The target is a DUF2249 domain-containing protein from an Ignavibacteriota bacterium.

Target sequence: MAINKITFDHRLNQGDYEAEKIFNTYKKINEGDEIALLTKSDPKKLYYKLFSKTRGSFHWVPLKEGPNEWKVIIEKSLTI

Starting minibinder: MEEEELSEKEFAARLLKNPDFLRRLARTRRRLGSDPRFRRYYARLGSLSSEEAVEFVRFLMEWDPD

Predicted starting complex, target first:
């Protein structure tokens, strides 16, 4: 099976994150697929929202942790 | 809504056991290390009651808003 990667670049839209769009995309992707998120600030609010909505069914892989740019991979995994 | 949500106690318990979250918390300590509310819970992280875990998670979620 092919693993898909979808990128959300919010570096220019710092005050206007779209957690709902990311969650809707997360619902559509397959196990093992990845979402790349690029921001200019720590995306901790998104992490908490996704954890609540998905019951922690994802893996959060920080690739860059500031101070001027954050890059995170959100990997979908199965939960029961 | 879309799914059944976890109880607040279950949410806090899962979050505080999640390895990805714990790594974030260790990094957050560098930014929050002088905040007395954070230090109070973090010093006892492994021994929080269910009620304390809920209070700590609420603090973390609310403290990091912009």
């Amino acid at each position: 099976m092919a693993i898909n990667k979808i990128t959300f670049d919010h570096r220019l839209n710092q005050g206007d994150y779209e957690a709902e769009k990311i969650f809707n995309t997360y619902k559509k992707i397959n196990e093992g697929d990845e979402i790349a998120l690029l921001t200019k600030s720590d995306p901790k609010k998104l992490y908490y929202k996704l954890f609540s909505k998905t019951r922690g069914s994802f893996h959060w892989v920080p690739l860059k942790e500031g101070p001027n740019e954050w890059k995170v991979i959100i990997e979908k995994s199965l939960t029961i | 809504m879309e799914e059944e949500e976890l109880s607040e106690k279950e949410f806090a318990a899962r979050l505080l056991k999640n390895p990805d979250f714990l790594r974030r918390l260790a990094r957050t300590r560098r930014r929050l290390g002088s905040d007395p509310r954070f230090r109070r819970y973090y010093a006892r992280l492994g021994s929080l009651s269910s009620e304390e875990a809920v209070e700590f998670v609420r603090f973390l979620m609310e403290w990091d808003p912009d």

All structures and binding outcomes here are computed predictions, with no measured affinities behind them.

Design 1 takes the starting binder as its template, the best sequence so far, and changes Leu6 to Phe and Phe21 to Asp. Leu6, in a loop, lies against the target's Arg55, and Phe21, in helix 2, against its Tyr47. The pair is predicted to impair binding and is dropped. No reliable pose emerges. Putting a carboxylate where two aromatic rings met may be costly, but either mutation could be responsible.

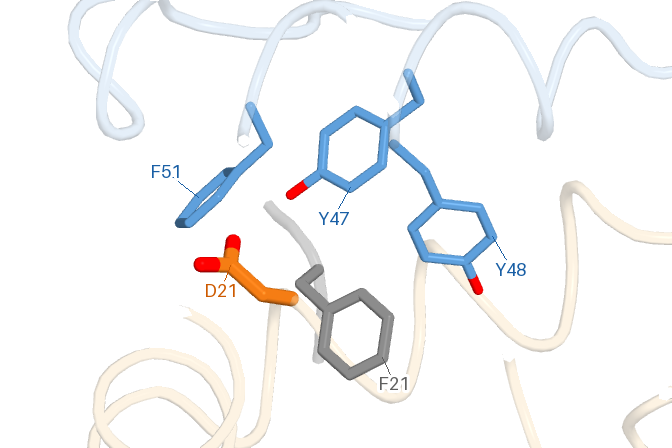
Phe21 to Asp, overlaid on the earlier pose near target Tyr47, Tyr48 and Phe51, with the old side chain gray, the new one orange and target residues blue. Throughout, dashed lines are the polar contacts of just the one model drawn; some don't hold up in repeat predictions, and the text doesn't count them.

Design 2 changes Glu3 to Phe and Ala13 to Glu. Glu3, in the opening loop, only grazes the target's Lys53, while Ala13 in helix 1 has no lasting contact. Predicted binding improves, and this becomes the template. Phe3 settles against the target's Phe23, Lys27 and Thr54, and binder Asp64 gains a backbone hydrogen bond to target Lys44. Glu13 stays off the interface, so new nonpolar packing by the ring is the likelier cause, though it is not tested alone.

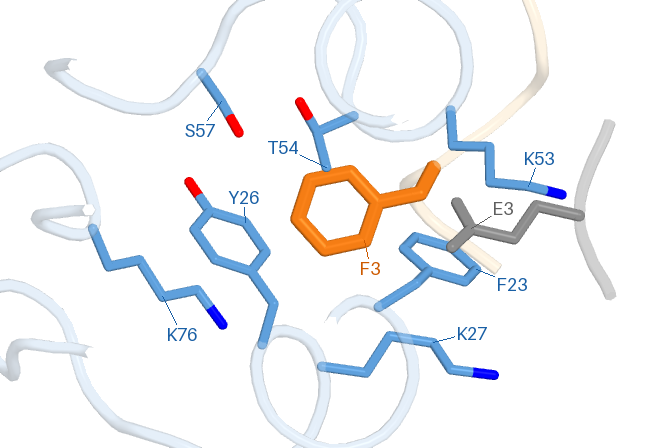
Glu3 to Phe near target Phe23, Tyr26, Lys27 and Thr54, with the old binder overlaid on the new pose.

Design 3 changes Glu10 to Asn in helix 1, where the glutamate brushes the target's Arg55. The mutation is predicted to impair binding, so the template stays. The complex can no longer be placed with confidence. A negative charge near the arginine may matter even without close contact.

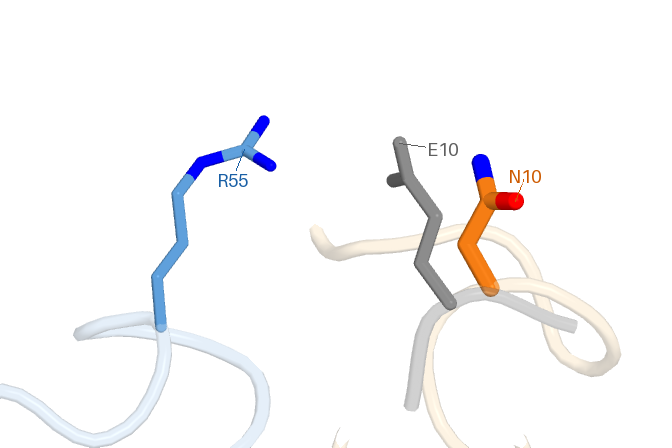
Glu10 to Asn beside target Arg55.

Design 4 changes the same residue at the edge of target Arg55, Glu10 to Asp. Binding is predicted to stay about level, and the template is kept. Asp10 makes no persistent contact but retains the charge that Asn lacks, which suggests that charge matters more than reach here.

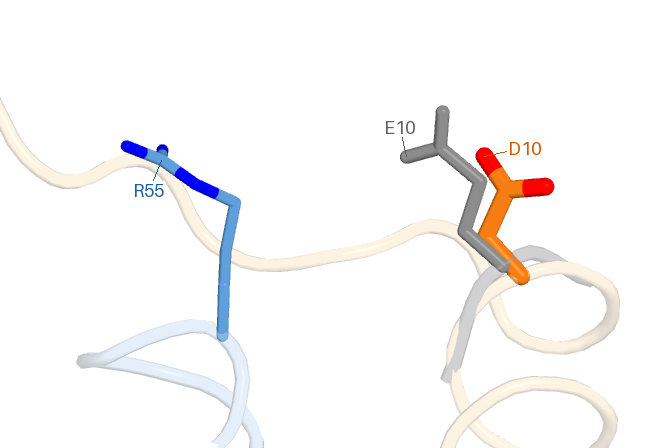
Glu10 to Asp beside target Arg55.

Design 5 combines Asn18 to Arg with Phe21 to Trp. Asn18, in the loop after helix 1, hydrogen-bonds to the target's Tyr47 and rests on its Phe51; Phe21 now touches both Tyr47 and Tyr48. Predicted binding hardly changes, and neither mutation is adopted. Arg18 keeps the asparagine's contacts and reaches the backbone of target Gly56 and Phe58, while Trp21 covers the same tyrosines. Preserving the polar link and the aromatic packing may explain the tolerance, but the extra contacts bring no net gain.

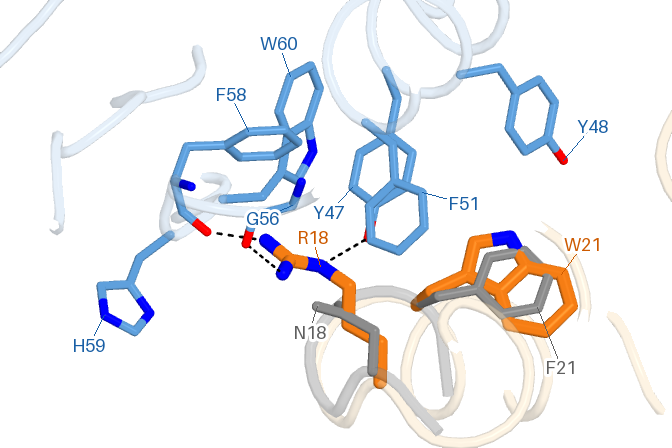
Asn18 to Arg and Phe21 to Trp near target Tyr47, Tyr48, Phe51, Gly56 and Phe58.

Design 6 changes Glu5 to Tyr and Glu10 to Tyr. Glu5, in the opening loop, forms a salt bridge with the target's Lys53, and Glu10 sits at the fringe of its Arg55. Together they are predicted to impair binding severely and are discarded. The pose becomes uncertain, plausibly because both mutations remove negative charge facing a basic patch.

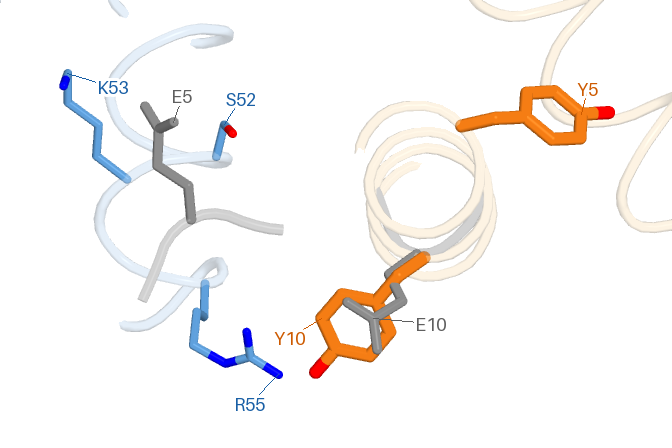
Glu5 to Tyr and Glu10 to Tyr, overlaid on the earlier pose near target Ser52, Lys53 and Arg55.

Design 7 changes Asn18 to Met, at the residue that bonds to target Tyr47 and leans on Phe51. A large predicted loss of binding follows, leaving the template as it is. No dependable arrangement is found. Methionine can pack but is a poor hydrogen-bond partner, pointing to the Tyr47 bond that both Asn and Arg make.

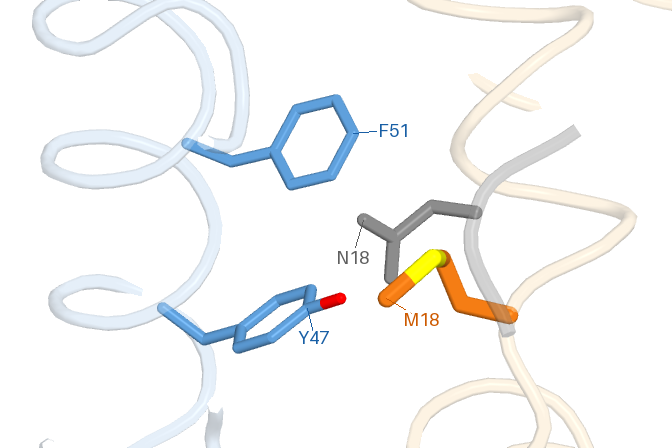
Asn18 to Met beside target Tyr47 and Phe51.

Design 8 changes Asn18 to Phe, again at the contact with target Tyr47 and Phe51. This is predicted to impair binding sharply and is not kept. The binder's placement is unresolved. Aromatic neighbors apparently do not make this a site for a ring that cannot supply the hydrogen bond.

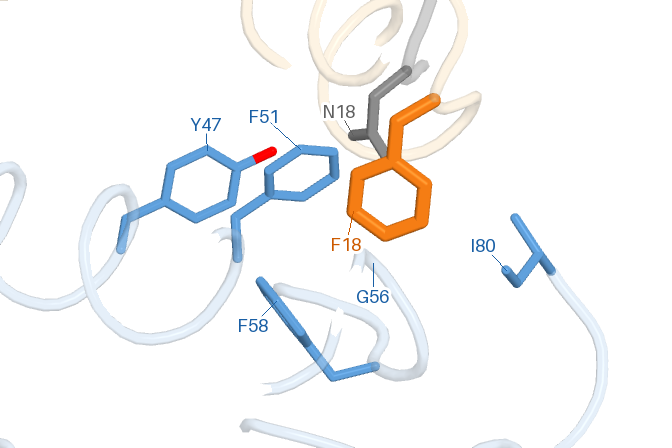
Asn18 to Phe near target Tyr47, Phe51, Gly56 and Phe58.

Design 9 pairs Asn18 to Trp with Pro65 to Asn. Asn18 contacts target Tyr47 and Phe51, and Pro65, in the binder's tail, skims target Lys44. Predicted binding falls steeply, so the template stands. There is no trustworthy pose to inspect. Tryptophan's rigid ring may hold its NH poorly for bonding to Tyr47, though losing the proline could also contribute.

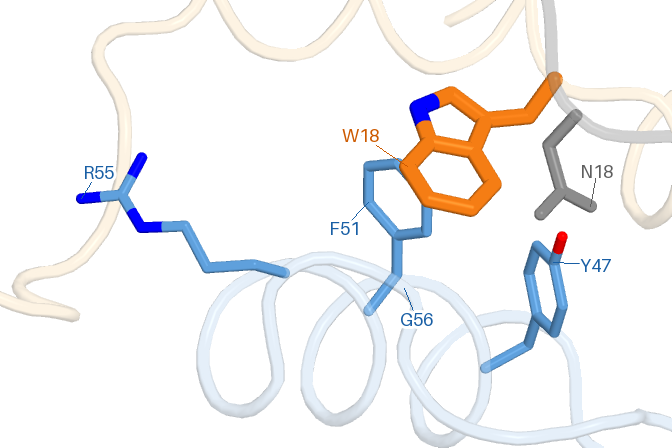
Asn18 to Trp near target Tyr47, Phe51, Arg55 and Gly56.

Design 10 changes Asp20 to Asn and Pro65 to Lys. Asp20, in helix 2, touches the target's Trp60 and hydrogen-bonds to its backbone; Pro65 lightly meets its Lys44. The mutations are predicted to impair binding greatly and are set aside. The docking is again unclear. Neutral Asn may accept the backbone bond less well, and Lys65 may repel Lys44, but these effects cannot be separated.

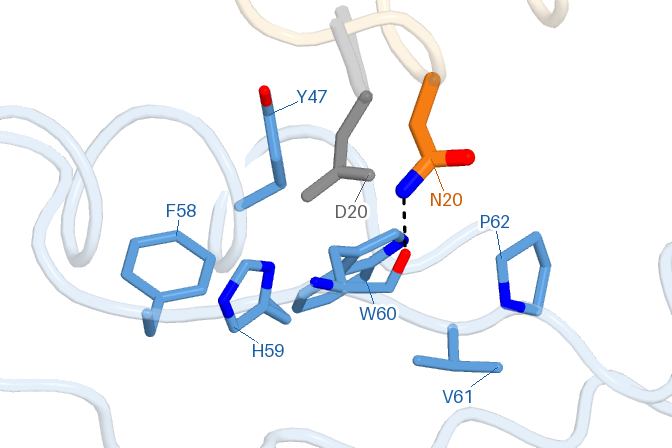
Asp20 to Asn near target Tyr47, His59 and Trp60.

Design 11 changes Phe11 to Thr in helix 1, where the ring lies across the target's Tyr48, Phe51 and Ser52. This single mutation is predicted to improve binding greatly and enters the template. Thr11 gives up Phe51, still touches Tyr48 and Ser52, and hydrogen-bonds to the serine. Binder Glu5 also gains a bond to Ser52, and binder Val57 meets Tyr48, although Leu15 leaves target Tyr47. The smaller side chain probably lets its neighbors seat better on the target helix.

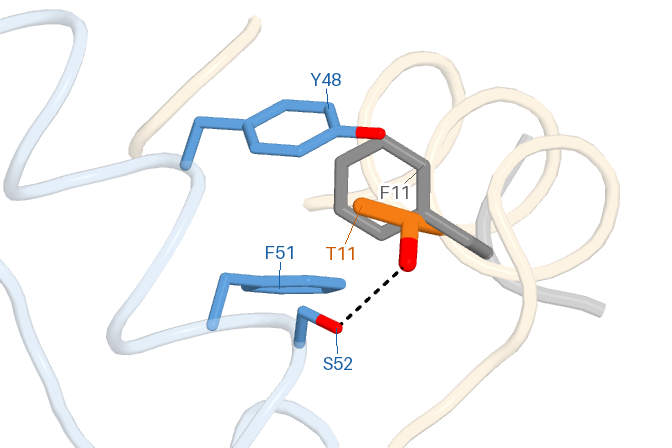
Phe11 to Thr against target Tyr48, Phe51 and Ser52.

Design 12 changes Glu5 to Asp and Arg14 to Thr. Glu5 bonds to the target's Ser52 and Lys53, while Arg14 in helix 1 rests on its Phe51, close to the like-charged Arg55. The result is a heavy predicted loss of binding, and both are dropped. Asp5 keeps only the salt bridge, and Thr14 still touches Phe51. Binder Leu6 and Thr11 each lose a hydrogen bond to Ser52, and Asn18 loses its bond to Tyr47. Shorter side chains seem to unsettle this network, outweighing any relief of repulsion.

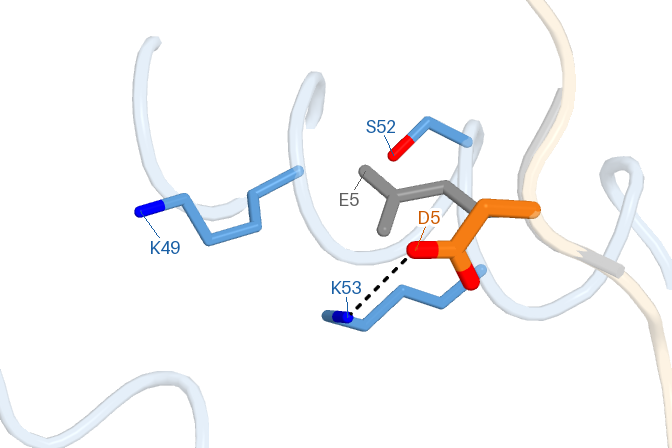
Glu5 to Asp near target Lys49, Ser52 and Lys53.

Design 13 changes Arg24 to Tyr and Phe59 to Met. Arg24, in helix 2, forms a salt bridge with the target's Asp42 and touches Tyr47, but also presses on the positive Lys44. Phe59, in helix 4, has no stable target contact. The pair is predicted to improve binding and is carried forward. Tyr24 hydrogen-bonds to Asp42 and packs along Lys44, plausibly keeping a polar link while removing repulsion. Met59 remains off the interface, though an indirect effect is possible. Binder Thr11 loses its bond to Ser52, suggesting that bond is dispensable.

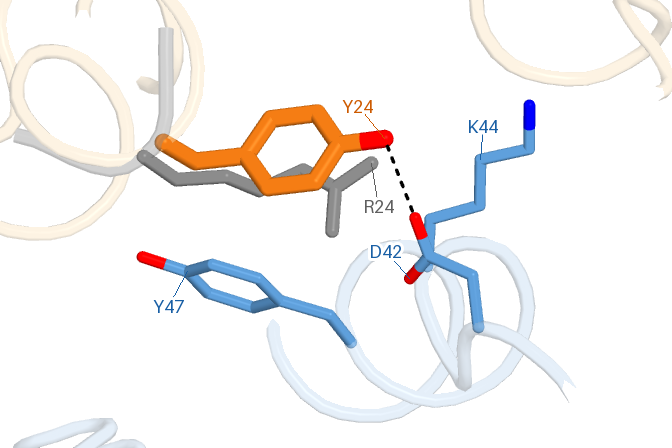
Arg24 to Tyr near target Asp42, Lys44 and Tyr47.

Design 14 changes Glu8 to Asp and Asp20 to Glu. Glu8, in helix 1, just reaches the target's Tyr48, and Asp20 bonds to the backbone of its Trp60. Although both retain their charge, they are predicted to impair binding badly and are not adopted. Asp8 hydrogen-bonds to Tyr48, and Glu20 adds His59 while keeping the Trp60 bond. However, backbone hydrogen bonds linking binder Leu6 to Ser52 and binder Phe21 to Tyr47 disappear. The altered lengths may pull the binder out of register.

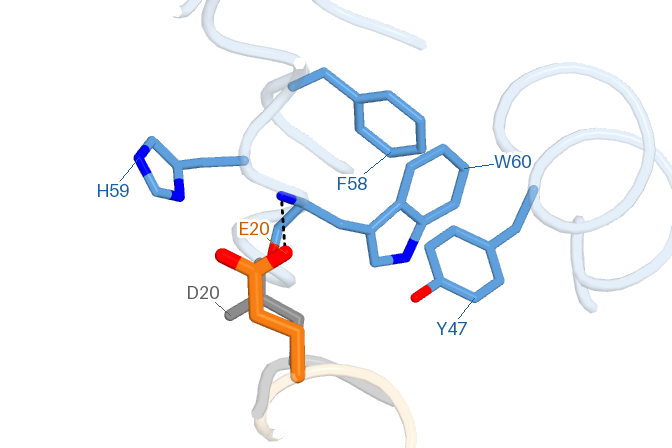
Asp20 to Glu near target Tyr47, His59 and Trp60.

Design 15 changes Leu6 to Val and Leu60 to Asp. Leu6 nestles among the target's Phe51, Ser52 and Arg55, with backbone bonding to Ser52; Leu60, in helix 4, makes a backbone hydrogen bond with target Lys44. Predicted binding is much weaker, so the template holds. Val6 no longer reaches Phe51, and Asp60 adds a bond to Tyr48. Binder Glu4, Thr11 and Asn18 lose contacts with Arg55, Tyr48 and Tyr47, respectively. Lost packing at position 6 or a disruptive charge at 60 could underlie the shift.

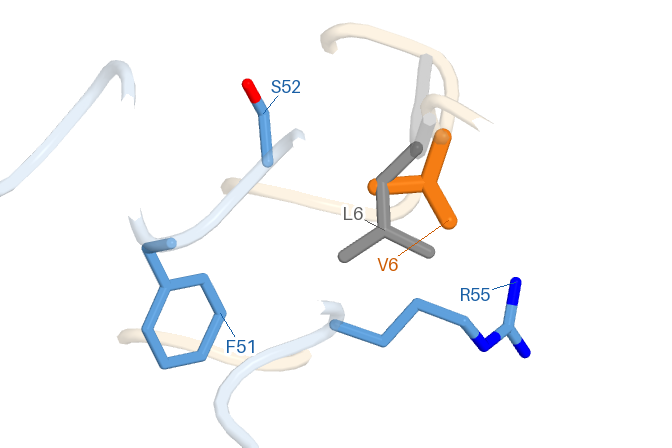
Leu6 to Val near target Phe51, Ser52 and Arg55.

Design 16 changes Gly33 to Ser in helix 2, where the glycine has no regular target contact. Binding is predicted to be essentially unchanged, and the template is retained. Ser33 is likewise clear of the target, which probably explains the indifference.

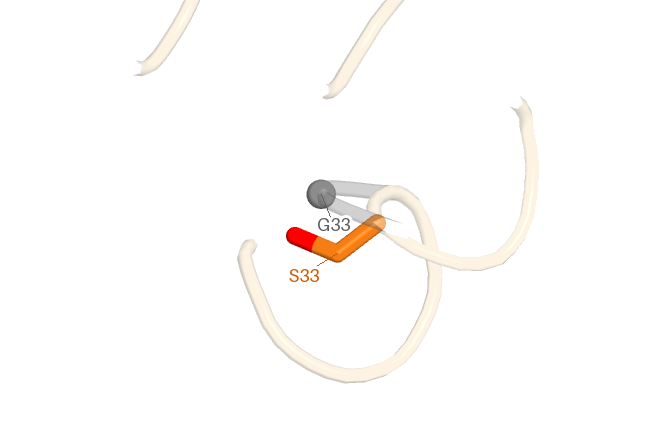
Gly33 to Ser, with no target residue near enough to draw.

Design 17 changes Ser34 to Arg, at a loop position also away from the target. The predicted effect on binding is negligible, and the mutation is left out. Arg34 finds no lasting partner. Binder Thr11 regains its bond to target Ser52, again suggesting that this bond counts for little.

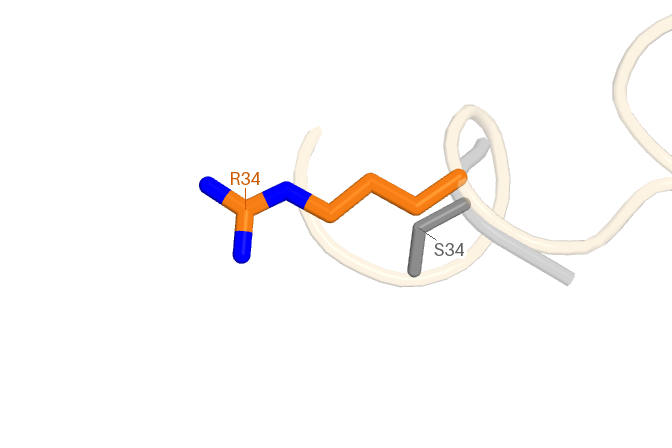
Ser34 to Arg, with no target residue in range.

Design 18 changes Val57 to Tyr and Glu62 to Tyr, both in helix 4. Val57 sits against the target's Tyr48, and Glu62 grazes its Lys45. These mutations are predicted to impair binding strongly and are discarded. Tyr57 still meets Tyr48, and Tyr62 only skims Lys44. Binder Thr11 loses Tyr48, while Leu6 and Asn18 lose hydrogen bonds to Ser52 and Tyr47. Crowding around Tyr48 is a plausible cause, as is removing an acid near the lysines.

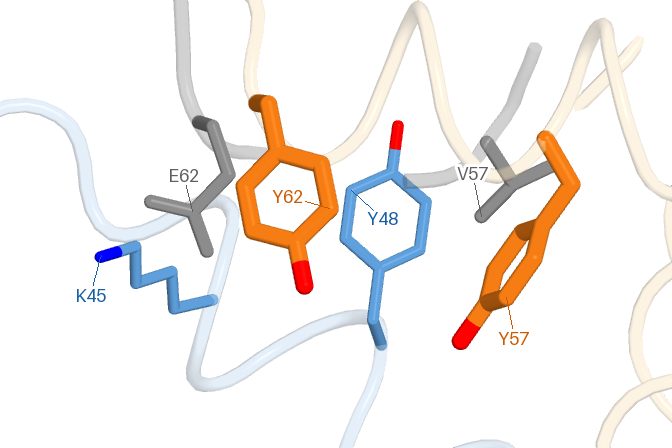
Val57 to Tyr and Glu62 to Tyr near target Lys45 and Tyr48.

The best overall is design 13, which carries Glu3 to Phe, Phe11 to Thr, Ala13 to Glu, Arg24 to Tyr and Phe59 to Met. It has a confidently modelled interface and is predicted to bind far better than the starting binder.

Final sequence: MEFEELSEKETAERLLKNPDFLRYLARTRRRLGSDPRFRRYYARLGSLSSEEAVEFVRMLMEWDPD

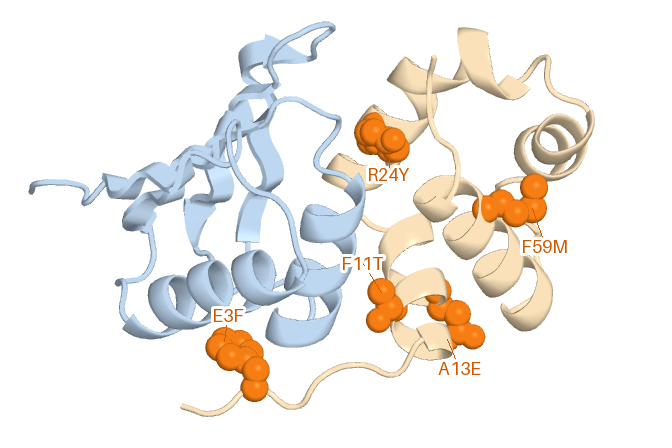
The final complex, with the target pale blue, the binder pale orange and side chains that differ from the start as orange spheres.

The predictions favor a binder that fits closely along the target helix bearing Tyr47, Tyr48, Phe51 and Ser52. The clearest preferences are small Thr rather than Phe at binder position 11, and a hydrogen-bonding Asn at 18 for Tyr47, with Arg apparently tolerated. Binder Leu6, Arg14, Leu15, Val57, Met61 and an aromatic residue at 21 supply the surrounding packing.

At the edges, the models favor an aromatic ring at binder position 3 for target Phe23, Tyr26 and Thr54, Glu at 5 for Lys49, Ser52 and Lys53, and an acid at 10 near Arg55. They also favor Asp at 20 for the Trp60 backbone and neutral Tyr at 24 between Asp42 and Lys44, while binder Arg27 pairs with target Glu65. Several of these preferences rest on paired mutations and remain tentative.

The predictions argue against hydrophobic residues at 18, bulk around target Tyr48, shortening the side chains at 5 and 6, and removing acids that face the target's basic patches. Extra contacts bring no predicted gain when they come at the expense of the binder's hydrogen bonds to Tyr47 and Ser52.